# Replacements in a nanobody against bacterial Lipopolysaccharide-assembly protein

The target was the bacterial Lipopolysaccharide-assembly protein.

Target sequence: MMRREKMPSGTAEKTTPKGQREHRPLRIDWPLMGTVLLTLLLSGCGYSFSGMSKSAYPSTQSVFVDTFTNRTSEANLDIIIRAAFSNEIVQNGHFKLVSSRGEADAIFRGTILSLQVAPLAYKAGSLSAEDRITVTLELFFEERVNGRTLWTNGSFIGTGDYRVTAVGATEANRKNSLIKLAGDAAEKAYRLMMSDF

Starting nanobody, numbered sequentially along the chain: EVQLLESGGGEVQPGGSLRLSCAASGFTFSNAIMSWYRQAPGKQREWVSVINVRGRTKYAESVKGRFTISRDNAKNTLYLQMSSLRAEDTAVYYCVRAGGFGTPGEPSPNDYWGQGTLVTVKP

Computed backbone of the complex, before any changes:
């Protein structure tokens, strides 16, 4: 059987030119250029993640919050303060909070230097109606391995107010004020630390 | 018992220079964030400059390039070197120890303020 249909002209010519090109080349060219532009724009939007290396502490990824030294007569204030700083670090998400000193790149620690209570307002008979607590903190952020100070504040002051009422209620009001003061202090101190200030 | 004693104020011609000093006592100076503020006649207090415990500094735009804040922790002294002085720099200048919130430009109720020193730039 001869392959005289080797006549290349006959068949494939008609279908080949049409079927292979009509729907693909033109549409792909325009969508591809649009896709490249979008990809470049999306790449630009990713700069915020790359900018994370501009942290004041570029070599620090994990933090251990150590126990606070409590030089005051206020029981459990060290626990309240430590919890507030630990919560602030977790909520911000920049550092990984770790459960042991040995796992950390840096240590956050401090001393509760003083707690003072003074009347803010009075009720009948010259009795206090509202008291103000003033807490003074000494704070350090240090590299674990070499003890180098990364950040410090030696006189961080926080205040909280509470109503003076019946004895049991006054103690609860005081504790709630200390918890709120500790949260506020942790937020503000963390903001200063993260701006390297 | 915190004390901040400013000195070095006075009269100066435009384009002149002055160096303000602030002698500090009653706290651990080397652990404190220190600031300068000023108050021109009839105006609100204005932040000028701040220096942290590691010597990092920030300046208000109006004084950047003309004023230099510095500290000498051995002498418990804060400084403000002022140069290229202008009439708008006329003010009472205050030394401030930041109380727990040393954010530049944000005064706190716990800040401690000196009595101030007058700088007059005469035309």
């Amino acid at each position: 059987m001869m392959r005289r249909e080797k006549m290349p002209s006959g068949t494939a010519e008609k279908t080949t030119p049409k079927g292979q090109r009509e729907h693909r080349p033109l549409r792909i060219d325009w969508p591809l250029m649009g896709t490249v532009l979008l990809t470049l724009l999306l790449s630009g939007c990713g700069y915020s993640f790359s900018g994370m290396s501009k942290s004041a502490y570029p070599s620090t990824q994990s933090v251990f919050v150590d126990t606070f030294t409590n030089r005051t007569s206020e029981a459990n204030l060290d626990i309240i303060i430590r919890a507030a700083f630990s919560n602030e670090i977790v909520q911000n998400g920049h550092f990984k909070l770790v459960s042991s000193r040995g796992e950390a790149d840096a240590i956050f620690r401090g001393t509760i230097l003083s707690l003072q209570v003074a009347p803010l307002a009075y009720k009948a008979g010259s009795l206090s109606a509202e008291d103000r607590i003033t807490v003074t903190l000494e704070l350090f952020f240090e590299e674990r391995v070499n003890g180098r100070t990364l950040w410090t504040n030696g006189s961080f002051i926080g205040t909280g107010d509470y109503r003076v009422t019946a004895v049991g209620a006054t103690e609860a009001n005081r504790k709630n004020s200390l918890i709120k003061l500790a949260g506020d202090a942790a937020e503000k101190a963390y903001r200063l630390m993260m701006s390297d200030f | 018992e915190v004390q901040l004693l400013e000195s070095g104020g006075g009269e100066v011609q435009p384009g002149g220079s002055l160096r303000l000093s602030c002698a500090a006592s009653g706290f651990t100076f080397s652990n404190a964030i220190m600031s300068w503020y000023r108050q021109a006649p009839g105006k609100q207090r204005e932040w000028v400059s701040v220096i942290n415990v590691r010597g990092r500094t920030k300046y208000a735009e109006s004084v950047k390039g003309r004023f230099t804040i510095s500290r000498d922790n051995a002498k418990n002294t804060l400084y403000l070197q002022m140069s290229s002085l202008r009439a708008e720099d006329t003010a009472v200048y205050y030394c401030v120890r930041a109380g727990g919130f040393g954010t530049p430009g944000e005064p706190s109720p716990n800040d401690y303020w000196g009595q101030g020193t007058l700088v007059t730039v005469k035309p």

All structures and outcomes were computed by a structure prediction model rather than measured, and real binding may differ.

## Trial 1: N52Y

Tyrosine replaced N52 in CDR2 of the starting nanobody, which had no reliable pose from which to read contacts. Predicted binding was reduced. The variant could not be placed reliably either, so no contact explained the result. The starting design remained the parent sequence, the best so far and the basis of the next trial.

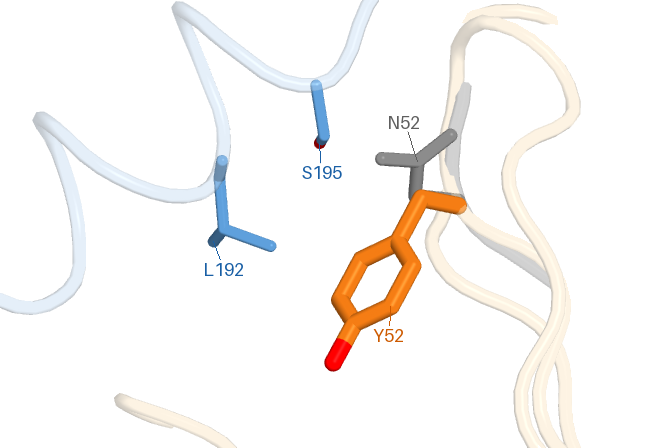
N52Y near target L192 and S195, with the old binder overlaid on the new pose (old side chain gray, new one orange, target residues blue). Only one of the repeated predictions is pictured each time, with dashes for its possible hydrogen bonds; the description keeps to bonds found in a majority of the models.

## Trial 2: I33A + F101M + P104G

This trial shortened I33 in CDR1 and replaced the ring-bearing F101 and P104 in CDR3, none of which had assignable contacts. The combination reduced predicted binding and was discarded. The pose was still uncertain, leaving the cause unknown.

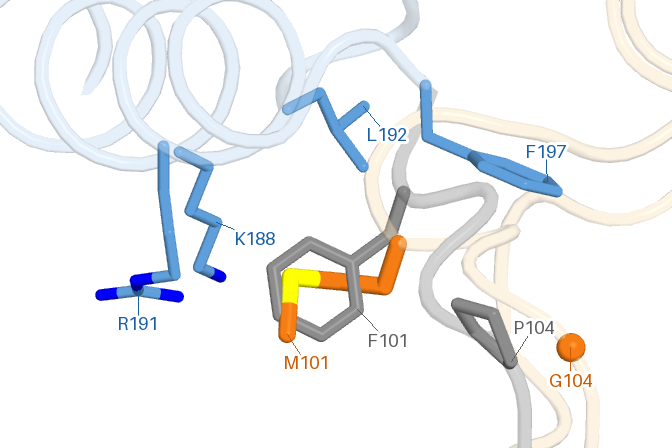
F101M and P104G with target K188, R191, L192 and F197.

## Trial 3: P104V

CDR3 residue P104, still without a defined partner, was changed to valine alone. Predicted binding improved, and the variant became the parent sequence. A defined pose emerged, with V104 resting against target F197. The branched, nonpolar side chain probably suited this aromatic residue, and removing the backbone constraint of proline may also have helped the loop reach it.

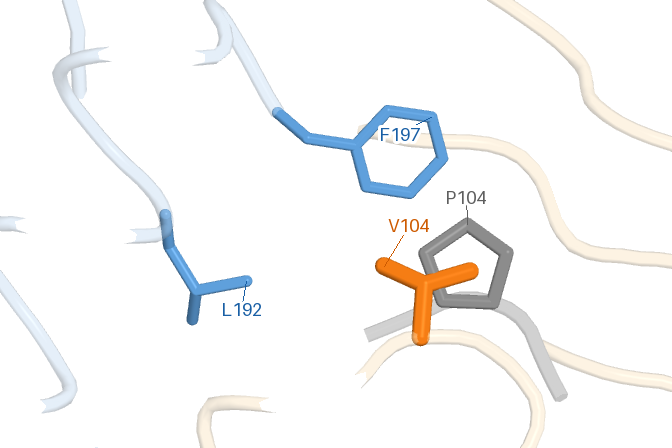
P104V with target L192 and F197.

## Trial 4: N31S + V53P + F101M

One replacement was made in each CDR. N31 had shared a backbone-to-backbone hydrogen bond with target G154, while V53 lay against target T152 and F101 against target K188. Together the replacements improved predicted binding, and all three were carried forward.

S31 kept the backbone bond, P53 kept the T152 contact, and M101 only grazed target F156 and K188. These contacts did not explain the gain. Proline may have steadied CDR2, but its effect was not isolated.

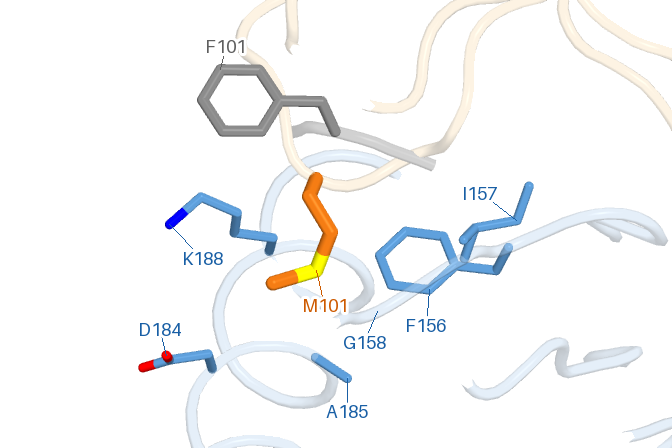
F101M with target F156, I157, G158, D184, A185 and K188.

## Trial 5: S31D + P53F + R54N

Alongside S31 and P53, which contacted target G154 and T152, this trial replaced CDR2 residue R54. That arginine had formed a salt bridge with target D196 and hydrogen bonds to the backbone of target L150 and D196. Predicted binding was greatly reduced, and the parent sequence was kept.

The variant had no dependable pose. Asparagine lacks the charge and reach of arginine, a plausible cause, although the new acid at 31 or the ring at 53 could have contributed.

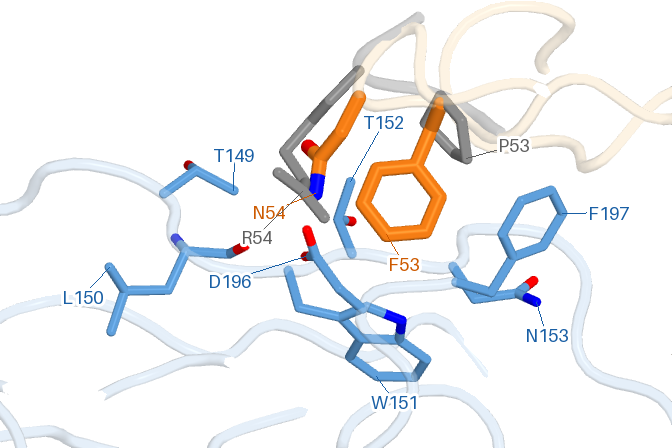
R54N and P53F overlaid on the earlier pose, near target L150, W151, T152 and D196.

## Trial 6: N52F

N52, which sat against target F197, was replaced by phenylalanine. This single change sharply reduced predicted binding and was rejected. Although two aromatic rings can pack well, the nanobody no longer had a reliable placement. Position 52 probably lacked room for a ring, needed the polar amide of asparagine, or both.

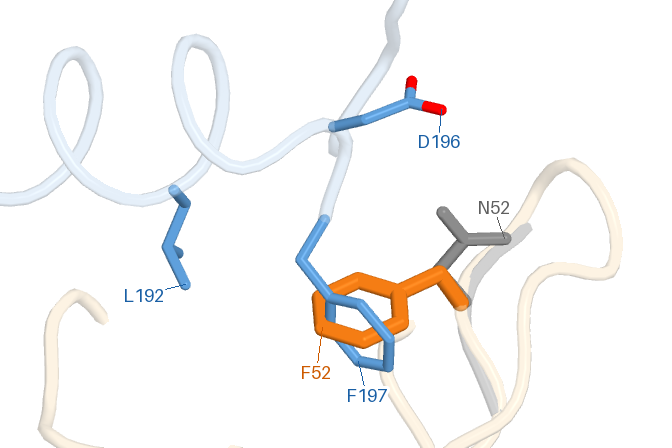
N52F overlaid on the earlier pose, near target L192, D196 and F197.

## Trial 7: I33A + P53F + V104G

I33 and V104, both in contact with target F197, were cut back, while P53 beside target T152 was enlarged. Predicted binding was reduced, so none of the changes was retained.

Neither A33 nor G104 held a stable target contact, and binder R54 lost its bond to the backbone of target D196. F53 lay against target W151 and T152, and binder R97 gained packing with target S155. These additions apparently could not offset the loss of nonpolar cover around F197.

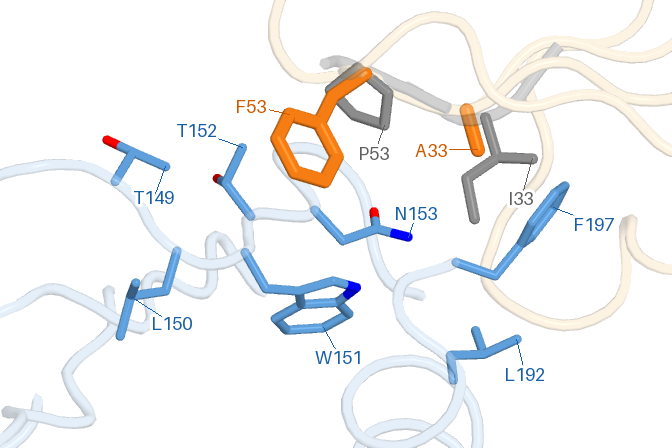
P53F and I33A with target W151, T152, L192 and F197.

## Trial 8: N52L + R54Y + G102E

In the parent sequence, N52 touched target F197, R54 bonded to target L150 and D196, and CDR3 residue G102 brushed target K188. Replacing all three caused a large reduction in predicted binding, and the variant was dropped. No trustworthy pose remained. As in trials 5 and 6, disturbing the polar CDR2 residues was a likely cause, though the effect of E102 could not be separated.

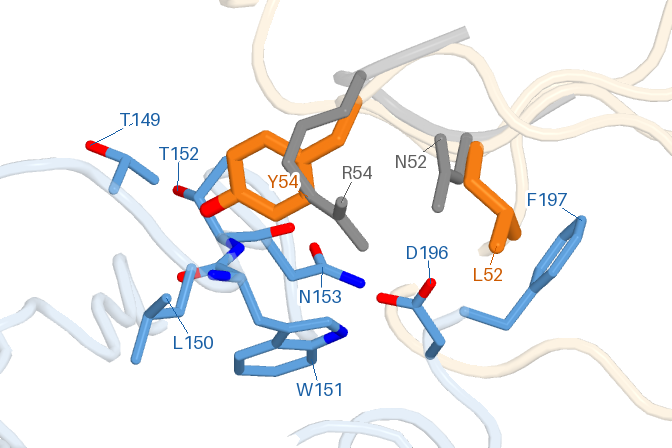
R54Y and N52L overlaid on the earlier pose, near target L150, D196 and F197.

## Trial 9: G102H

Histidine took the place of G102, which had made only glancing contact with target K188. Predicted binding was essentially unchanged, and the parent sequence kept its glycine. H102 rested against target K188 and R191. The position evidently had room for a larger side chain, but the added contact brought no clear benefit.

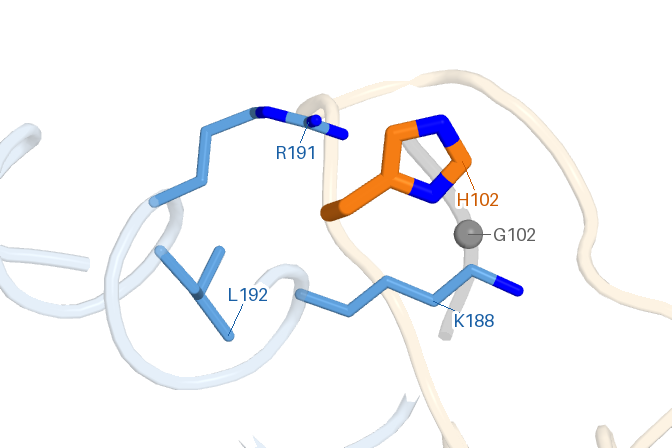
G102H near target K188, R191 and L192, with the old binder overlaid on the new pose.

## Trial 10: S31D + I33A + T103G

The residues replaced were S31, backbone-bonded to target G154; I33, against target F197; and T103, lightly touching target R191. Predicted binding was strongly reduced, and the set was discarded.

The pose became unreliable. A pose had survived I33A in trial 7, whereas both variants carrying S31D lacked one. This cast suspicion on an acid at 31 without isolating it, since glycine at 103 might also have loosened CDR3.

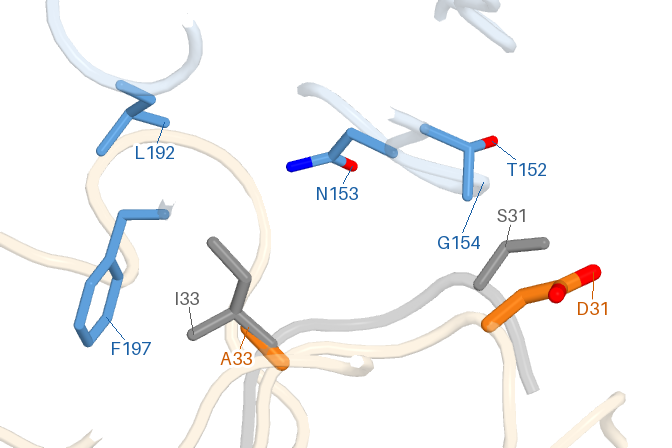
S31D and I33A with target T152, N153, G154, L192 and F197.

## Trial 11: S31I + K58R + R97W

Before this trial, S31 bonded to target G154, K58 in CDR2 lay against target F197, and R97 in CDR3 skimmed target S155 and I157. The replacements greatly reduced predicted binding and were not adopted.

I31 kept the backbone bond and added packing with target E138, F140, T152 and G154. R58 still met F197 and W97 met S155, but binder N110 lost its hydrogen bond to the backbone of target I157. The bulky tryptophan may have disturbed CDR3, although the contacts did not account for so large a drop.

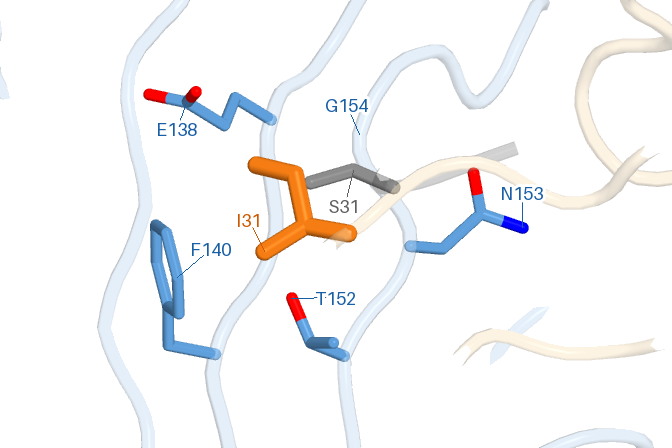
S31I with target E138, F140, T152, N153 and G154.

## Trial 12: K58W + M101N + G102W

Tryptophans replaced K58, beside target F197, and G102, near target K188. Asparagine replaced M101, which had lightly touched target F156 and K188. Predicted binding was reduced, leaving the parent sequence in place.

The nanobody shifted, with both tryptophans against F197. N101 contacted target F156 and I157 and bonded to the I157 backbone, while binder G100 gained hydrogen bonds to target N153 and S155. However, binder R56 lost its packing with F197, and binder N110 its bond to I157. The new contacts seemingly came at the cost of a better overall fit.

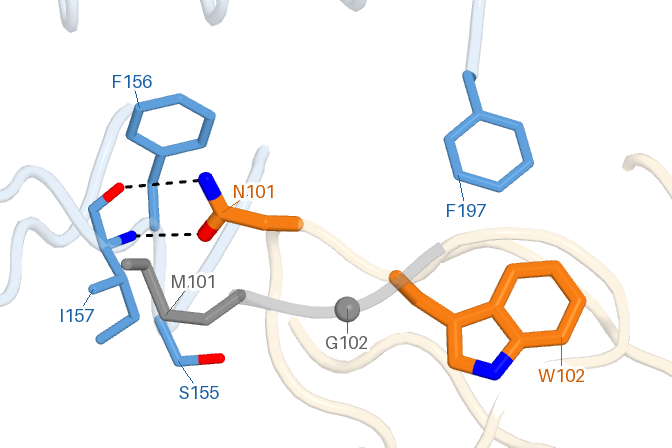
M101N and G102W near target S155, F156, I157 and F197, with the old binder overlaid on the new pose.

## Trial 13: I33A + R56N + G102S

CDR2 residue R56 had formed a salt bridge with target D196, bonded to the backbone of target S195 and, like I33, touched target F197. G102 had grazed target K188. With all three replaced, predicted binding was much reduced, and the variant was set aside.

N56 hydrogen-bonded to D196 and stayed against F197, but A33 and S102 had no lasting contacts. Binder R54 lost its bond to the D196 backbone and came near the like-charged target R148, and binder N110 lost its bond to target I157. Thinner packing at F197 and poorer charge pairing probably both contributed.

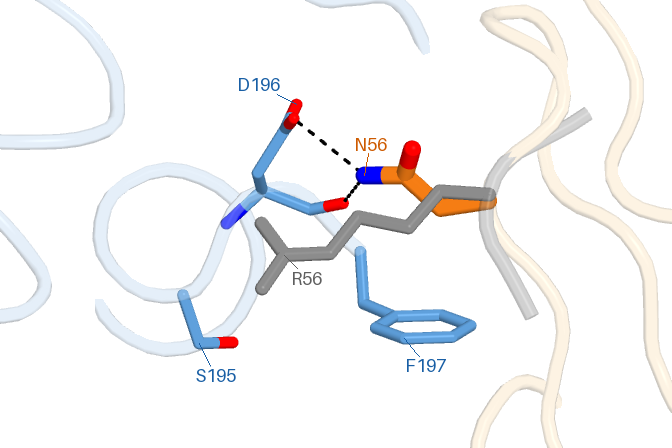
R56N with target S195, D196 and F197.

## Trial 14: S31A + G102A + V104A

Alanine replaced S31, G102 and V104, whose respective target partners were G154, K188 (marginally) and F197. The result was reduced predicted binding, and the parent sequence stood.

A31 preserved the backbone bond, which needs no particular side chain, and A102 faintly touched target L192 and F197. A104 made no consistent contact. Alanine was probably too short to do the work of valine, in line with trials 3 and 7.

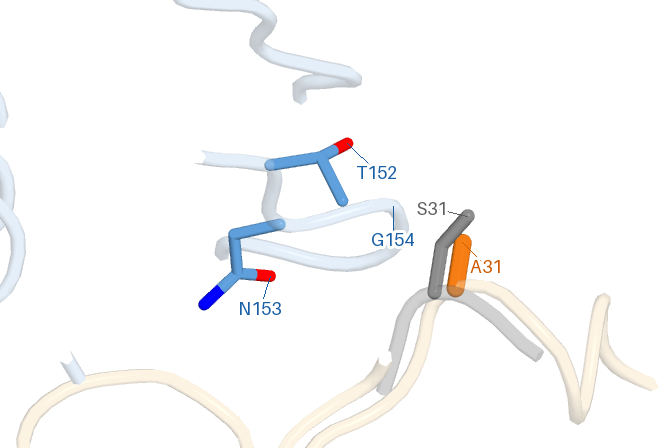
S31A with target T152, N153 and G154.

## Trial 15: S31T + R56H + T103D

S31 had offered only its backbone bond to target G154, R56 had engaged target S195, D196 and F197, and T103 had scarcely reached target R191. Predicted binding was greatly improved, and all three replacements entered the parent sequence.

T31 kept the backbone bond, added a hydrogen bond to the G154 backbone and packed against target F140 and T152, as suits a side chain with both a hydroxyl and a methyl group. D103 formed a salt bridge with target K188. H56 gave up the salt bridge to D196 but bonded to its backbone and remained against F197. Binder R97 gained packing with target S155, while binder N110 lost its bond to target I157. The new contacts at 31 and 103 were plausible sources of the gain, but neither was tested alone.

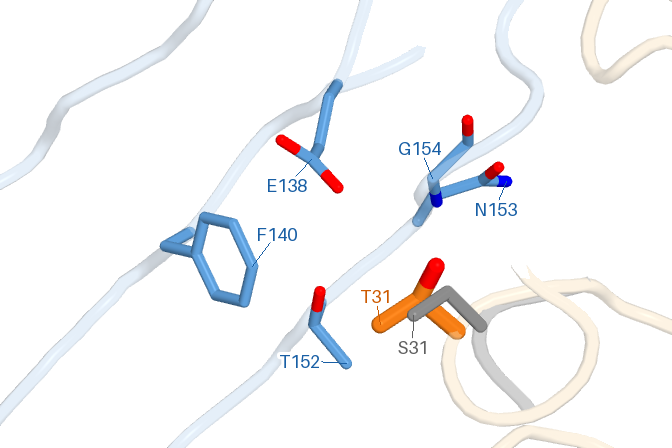
S31T with target E138, F140, T152, N153 and G154.

## Trial 16: T31K + R54G + H56N

This trial replaced T31, which contacted target F140, T152 and G154; R54, which spanned target L150, W151 and D196; and H56, beside target D196 and F197. Predicted binding was reduced, and the changes were not kept.

K31 formed a salt bridge with target E138 and retained the packing and backbone pairing, though not the extra bond to G154. N56 bonded to D196 and touched F197. G54 had no persistent contact, and binder R97 lost its packing with target S155. Removing the arginine probably outweighed the new charge pair.

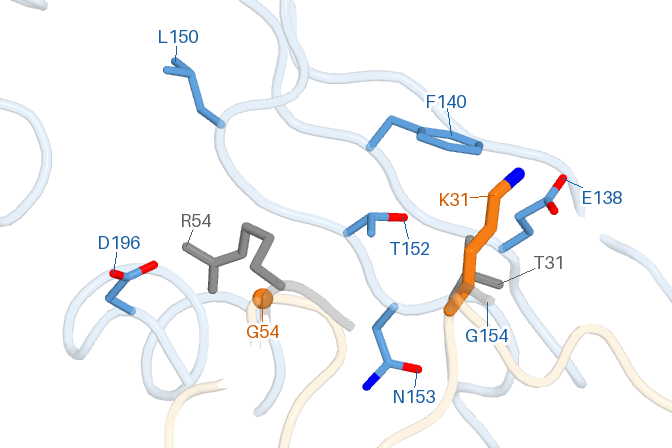
T31K and R54G with target E138, F140, L150, T152, G154 and D196.

## Trial 17: T31S + H56R + G102S

T31, against target F140, T152 and G154, and H56, against target D196 and F197, reverted to their previous identities. G102, at the edge of target K188, became serine. This reduced predicted binding, so the parent sequence was retained.

R56 regained its salt bridge with D196 and S102 touched K188, but S31 kept only the backbone bond, and binder R54 lost packing with target L150. Because D103 was still present, the result suggested that T31, H56 or both had contributed in trial 15, although a cost from S102 could not be excluded.

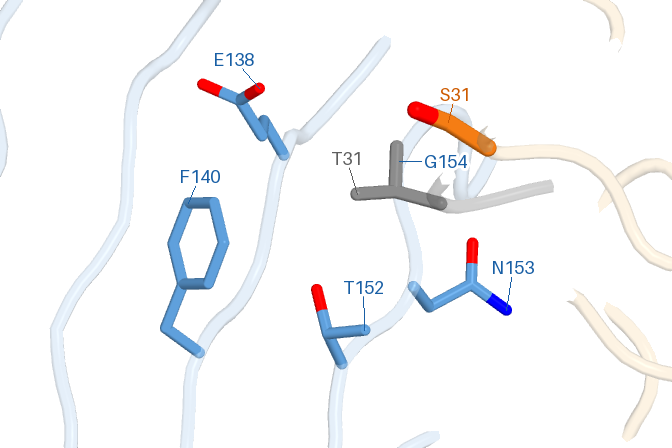
T31S with target E138, F140, T152, N153 and G154.

## Final design: N31T + V53P + R56H + F101M + T103D + P104V

The best design came from trial 15 and included replacements inherited from trials 3 and 4. Its predicted binding was greatly improved over the start, and its interface was modelled with confidence.

Final sequence: EVQLLESGGGEVQPGGSLRLSCAASGFTFSTAIMSWYRQAPGKQREWVSVINPRGHTKYAESVKGRFTISRDNAKNTLYLQMSSLRAEDTAVYYCVRAGGMGDVGEPSPNDYWGQGTLVTVKP

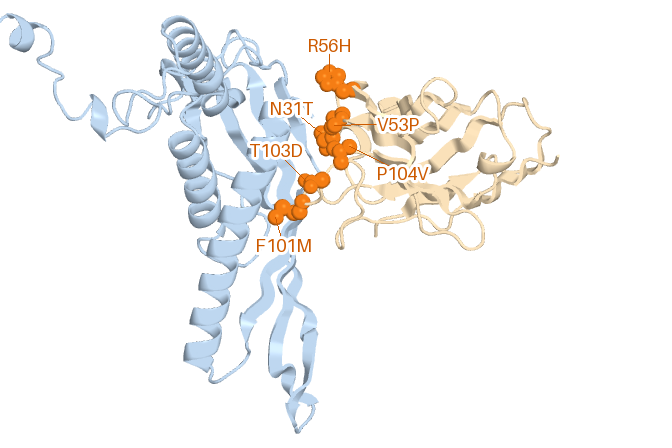
The final complex, with the target pale blue, the binder pale orange and side chains that differ from the start as orange spheres.

The predictions favored a binder that surrounded target F197, here with I33, V50, N52, H56, K58 and V104. A branched nonpolar residue at 104 had the most direct support, as P104V improved predicted binding alone. In CDR2, the favored side chains were a small amide at 52, bonded to the backbone of target D196 and F197, and a long cation at 54, paired with D196 and reaching target L150 and W151. Position 56 did not appear to need a salt bridge.

Along the target's strands, the preferred design placed a small, branched, hydroxyl-bearing threonine at 31 against target F140, T152 and G154, with binder P53 also on T152. Binder G99 paired its backbone with target I157, and binder R97 and N110 rested on target S155 and I157. The flexible, nonpolar M101 ultimately packed between target F156 and G158 and helix residues D184, A185 and K188, while an acid at binder position 103 complemented K188. Support for the choices at 31, 53, 56, 101 and 103 came only from combined replacements.

The predictions disfavored aromatic residues at 52, along with combinations that removed R54, shortened I33 or V104, or placed aspartate at 31. Bulk that merely added contacts was not rewarded: histidine at 102 was about neutral, and both tryptophan-bearing variants had reduced predicted binding.